Engineer: The target is a Bacillaceae histidine kinase, possibly just one domain: MEEQWDVWKEKLGPVLVSKAEEWRIYGHDQVTEEEVWNTFKEKMKRKSDIPDSIRLHWITAELFKTSASDYMTQLTVGAYKADDWFTSKGSFSLKDL

The starting antibody Fv is: VH: QVQLVESGGGLVQPGRSLRLSCAASGFTFSDYSMHWVRQVPGKGLEWVSGILGSGGRPVYADFVKGRFTIARDNAKNSLFLQMNSLRAEDTALYYCAKLSYMEDGFAFAMDVWGQGTTVTVSS VL: AIQMTQSPSSLSASVGDRVTITCRTSQTNYAFLNWYQQKPGKAPKLLIYDADELQSGVPSRFSGSGYGTDFTLTISSLQPEDFATYFCQQIVLLTTAFGQGTKVEIK

How does it sit?

Analyst: Mainly against helices. All structures and outcomes here are computed, not measured. I number each chain sequentially, using H: for heavy, L: for light and no prefix for the target. H:S33, H:L52, H:L99 and H:F108 gather around Y80, H:S54 hydrogen-bonds to D83, and the light-chain loops cover M72 through V77.

Engineer: Take H:L99Y, L:N29Y and L:L93F. H:L99 touches Y80, L:N29 meets H28 and M72, and L:L93 contacts M72, L75, T76, Y80 and L97. Is this mutant stronger or weaker?

Analyst: Neither: it is predicted to be about level, so the starting design stays. H:Y99 keeps Y80, L:Y29 loses H28, and L:F93 reaches A79, F86 and F92 but leaves M72 and T76. Gains and losses may cancel.

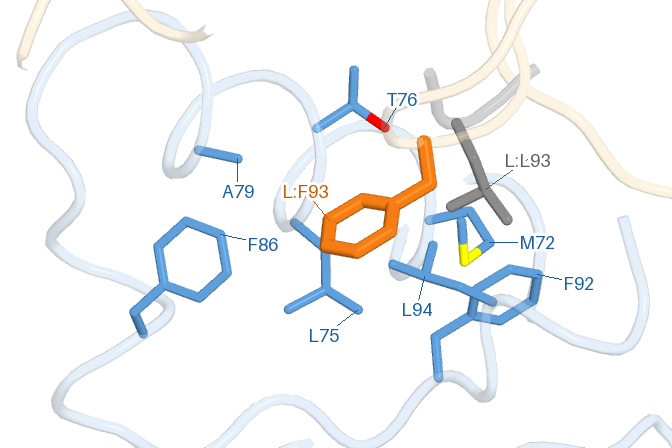
L:L93F near L75, A79 and F86, with the old side chain gray, the new one orange and target residues blue. In every panel, a dashed line is a polar contact in that particular model; the discussion ignores those that don't recur across predictions.

Engineer: How would H:S54R, L:N29D and L:V92R affect engagement? H:S54 bonds to D83, L:N29 lies against H28 and M72, and L:V92 against M72.

Analyst: They strengthen predicted engagement greatly, making this the best design so far. L:D29 hydrogen-bonds to H28 and touches A68, L:R92 keeps M72, and H:R54 only grazes D83. A carboxylate suits a histidine partner, but no change can be credited alone.

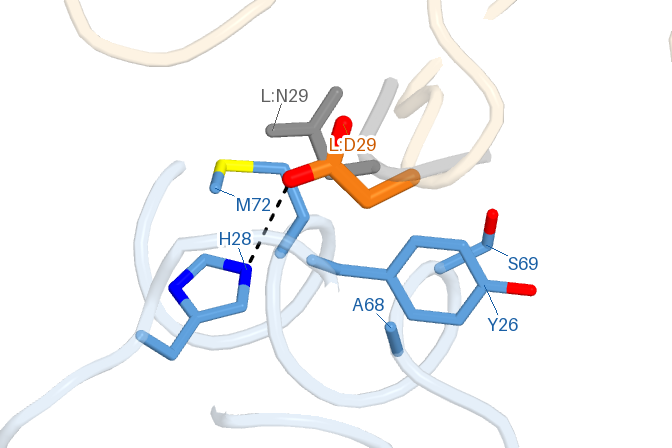
L:N29D beside H28 and A68.

Engineer: What is your estimate for H:F108Y, L:D29Y and L:L93K? H:F108 rests on V77 and Y80, L:D29 bonds to H28, and L:L93 lies against M72 and L75.

Analyst: Much weaker binding, by this estimate. No reliable pose emerges. Removing the carboxylate and putting a charge against nonpolar residues are plausible costs.

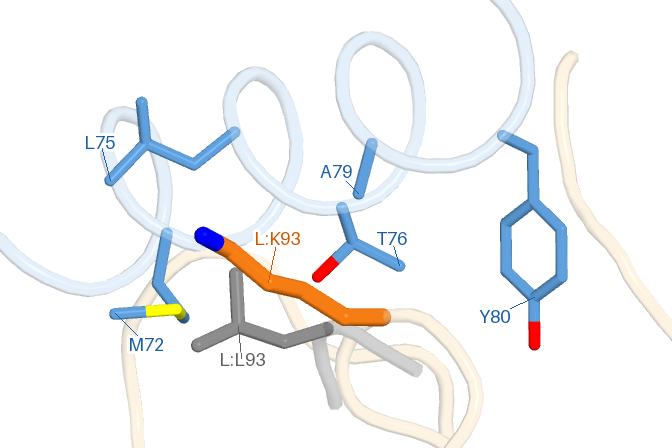
L:L93K near M72 and L75, laid onto the earlier design's pose.

Engineer: Is a mutant with H:S33G, H:G56R and L:R92S stronger or weaker? The current residues touch Y80, brush D83 and rest on M72, respectively.

Analyst: Far weaker in the prediction, with no dependable placement. The shortened side chains may give up packing, and arginine may not fit where glycine does.

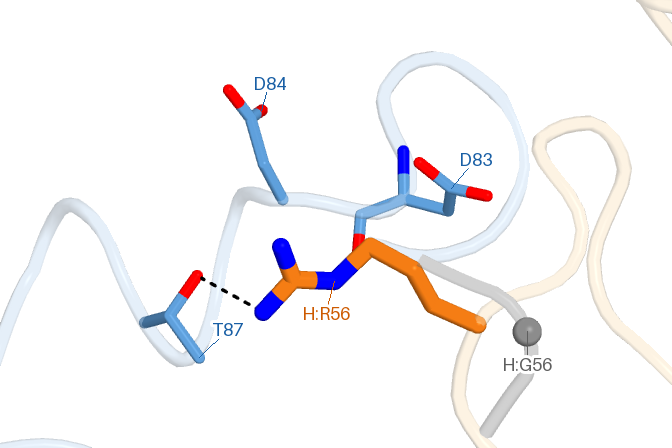
H:G56R near D83, D84 and T87.

Engineer: How would H:F108L, L:Y30A and L:A31G alter engagement? H:F108 contacts V77 and Y80, L:Y30 packs and bonds with S69, and L:A31 touches M72.

Analyst: Modelled engagement strengthens, and these changes carry forward. H:L108 adds T76, L:A30 keeps the backbone bond to S69, and L:G31 only skims the target. L:D50 gains a salt bridge with R46. Smaller side chains perhaps let the loops settle better.

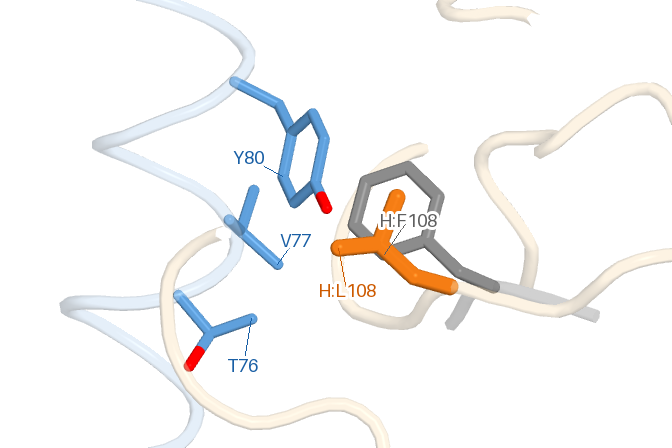
H:F108L with T76, V77 and Y80.

Engineer: Your estimate for H:S33A, H:G55S and H:M102I? H:S33 touches Y80, H:G55 bonds to D83 through backbone, and H:M102 has no steady partner.

Analyst: Stronger predicted binding, so this becomes the best design so far. H:A33 keeps Y80, H:I102 remains unengaged, and H:S55 adds side-chain hydrogen bonding to D83. L:L93 also regains its backbone bond to Y80. A hydroxyl beside a carboxylate is a plausible contributor.

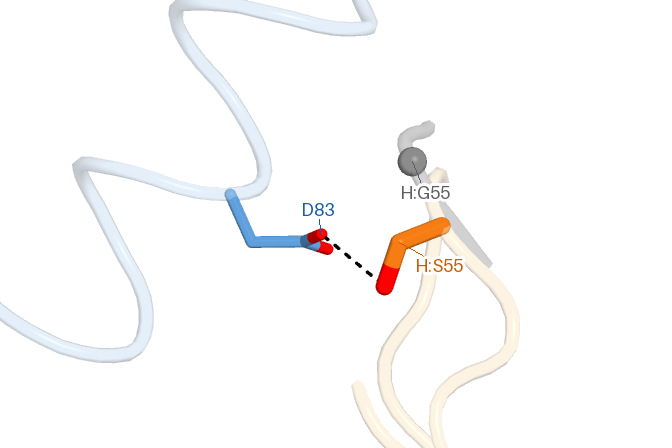
H:G55S beside D83.

Engineer: Are H:S55N, H:L99F and L:D50N stronger or weaker together? Those positions currently bond to D83, touch Y80 and pair with R46.

Analyst: Much weaker, as modelled. H:F99 still meets Y80, but H:N55 keeps only the backbone bond, and neutral L:N50 loses the salt bridge. Those polar losses may explain it.

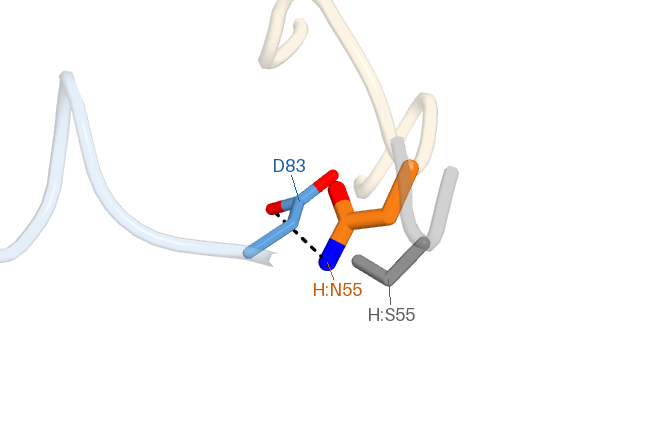
H:S55N beside D83.

Engineer: How would H:D31G, H:L52Y and L:A30N affect engagement? H:D31 sits near the like-charged D84, H:L52 contacts Y80 and D83, and L:A30 bonds to S69.

Analyst: Predicted engagement falls sharply. H:G31 removes the repulsion, and H:Y52 and L:N30 keep their partners, while L:L93 loses its bond to Y80. The contacts hardly explain so large a drop.

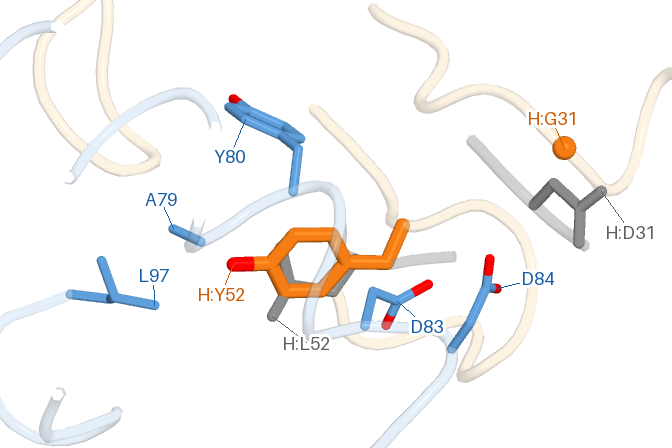
H:L52Y and H:D31G near Y80, D83 and D84.

Engineer: What do you estimate for H:S55N and H:L99F with H:L108F? The serine bonds to D83, both leucines touch Y80, and H:L108 also meets T76 and V77.

Analyst: Much weaker computed binding, without a trustworthy pose. L:D50 is intact here, which casts suspicion on the shared changes, though the extra ring could also crowd Y80.

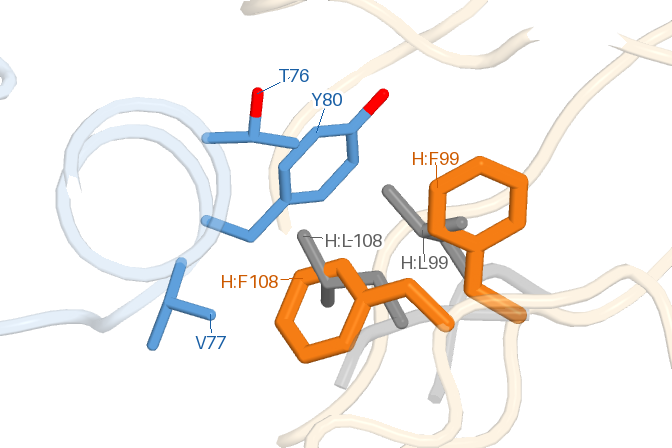
H:L108F and H:L99F around T76, V77 and Y80.

Engineer: Is H:D31E with H:L99A and H:G105Y stronger or weaker? H:D31 neighbors D84, H:L99 rests on Y80, and H:G105 skims V77 and K81.

Analyst: Far weaker by prediction, and its position is uncertain. Alanine may leave a gap beside Y80, while tyrosine may distort the loop.

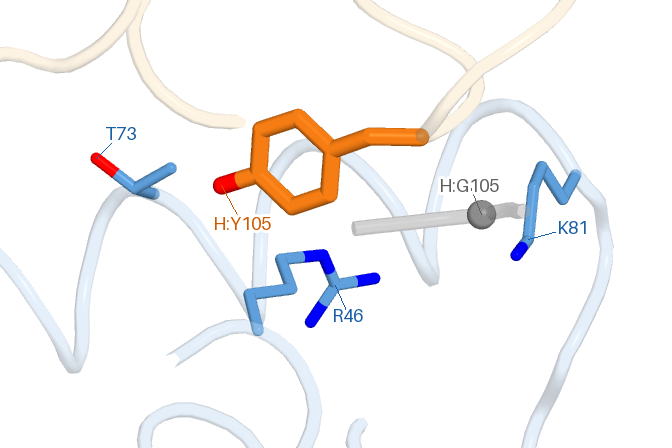
H:G105Y near R46, T73 and K81.

Engineer: How would H:Y101L, L:D29I and L:E53L affect engagement? H:Y101 lies against Y80 and K81, L:D29 bonds to H28, and L:E53 grazes R46.

Analyst: Expected engagement weakens greatly, with no convincing pose. These aliphatic side chains cannot hydrogen-bond, so losing the H28 link is one possible cause.

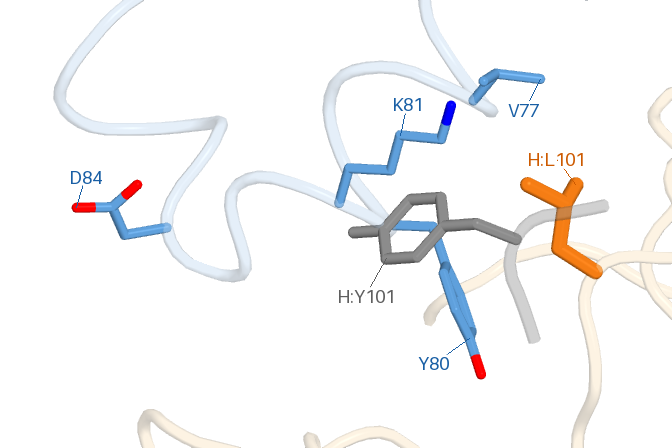
H:Y101L near Y80 and K81.

Engineer: Your estimate for H:R54S, H:E103D and L:A30S? H:R54 now has a backbone bond to D83 and lies along D84, T87 and S88. H:E103 pairs with R46, and L:A30 bonds to S69.

Analyst: Weaker binding, by this estimate. H:D103 keeps the salt bridge, but H:S54 retains only T87 and L:S30 loses its bond. Arginine's reach probably helps here.

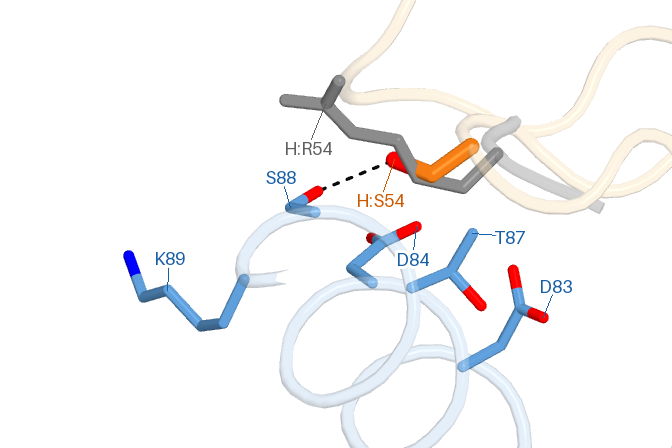
H:R54S near D83, D84, T87 and S88.

Engineer: Is a mutant with H:G105D, L:D50N and L:L94Y stronger or weaker? H:G105 brushes V77 and K81, L:D50 pairs with R46, and L:L94 touches Y80.

Analyst: Much weaker in the model, which cannot place it reliably. Losing the charge facing R46 may matter again, as may added bulk at the other positions.

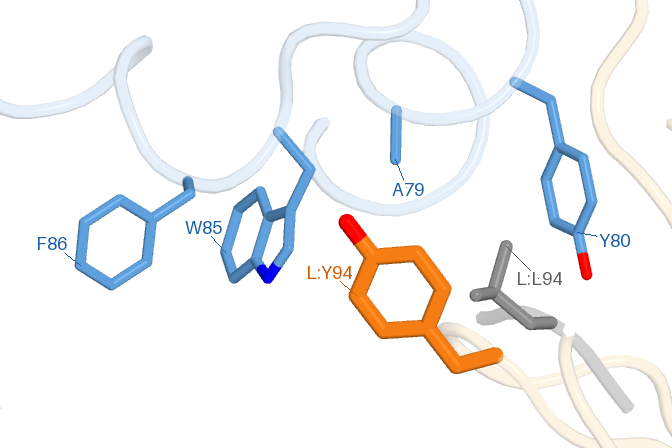
L:L94Y near A79 and Y80.

Engineer: How would H:Y101N, H:G105E and L:F32R alter engagement? H:Y101 covers Y80 and K81, H:G105 skims V77 and K81, and L:F32 covers T73, T76 and V77.

Analyst: Predicted engagement drops steeply. H:E105 bridges to R46 and K81, but approaches the like-charged E42, and H:E103 loses R46. H:N101 disengages and L:R32 makes only glancing contact. The new salt bridges apparently cannot offset these losses.

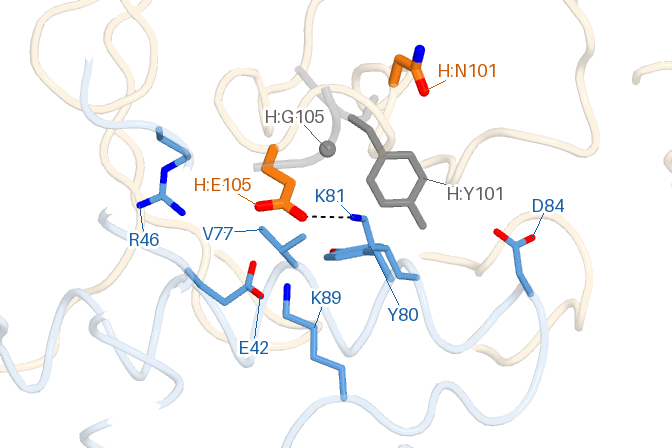
H:G105E and H:Y101N near E42, R46, Y80 and K81.

Engineer: What do you estimate for H:D104E, H:A107M and L:F32Q? H:D104 grazes K81, H:A107 grazes V77, and L:F32 lies across T73, T76 and V77.

Analyst: Far weaker computed binding. H:E104 just brushes R46, H:M107 finds no steady partner, and L:Q32 trades its packing for a backbone bond to T73. This patch seems to prefer a nonpolar ring.

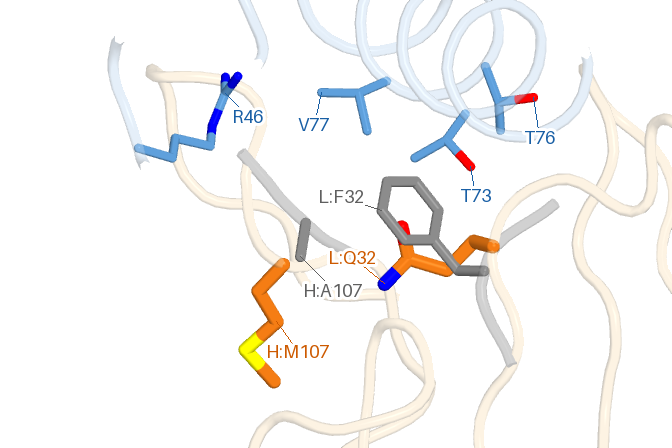
L:F32Q and H:A107M near T73, T76 and V77.

Engineer: Which design is best overall?

Analyst: The one carrying H:S33A, H:S54R, H:G55S, H:M102I, H:F108L, L:N29D, L:Y30A, L:A31G and L:V92R. It has a confident modelled interface and is predicted to bind far better than the start: VH: QVQLVESGGGLVQPGRSLRLSCAASGFTFSDYAMHWVRQVPGKGLEWVSGILGRSGRPVYADFVKGRFTIARDNAKNSLFLQMNSLRAEDTALYYCAKLSYIEDGFALAMDVWGQGTTVTVSS VL: AIQMTQSPSSLSASVGDRVTITCRTSQTDAGFLNWYQQKPGKAPKLLIYDADELQSGVPSRFSGSGYGTDFTLTISSLQPEDFATYFCQQIRLLTTAFGQGTKVEIK

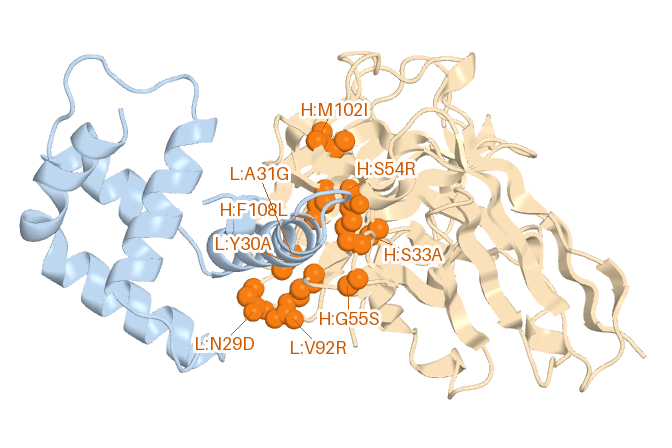
The final complex, with the target pale blue, the binder pale orange and side chains that differ from the start as orange spheres.

Engineer: What does this target want from a binder?

Analyst: The predictions favor nonpolar cover from M72 to Y80: leucines at H:52, H:99, H:108, L:93 and L:94, with rings at H:Y101 and L:F32. Around that, they favor L:D29 facing H28, L:D50 and H:E103 facing R46, the H:S55 hydroxyl at D83, and H:R54 reaching along D84, T87 and S88.

They argue against replacing H:G105, putting polar side chains at L:32, or neutralizing L:D29 and L:D50. Extra rings around Y80 bring no predicted gain in these mutants. Since every mutant combines changes, each single-position preference remains an inference.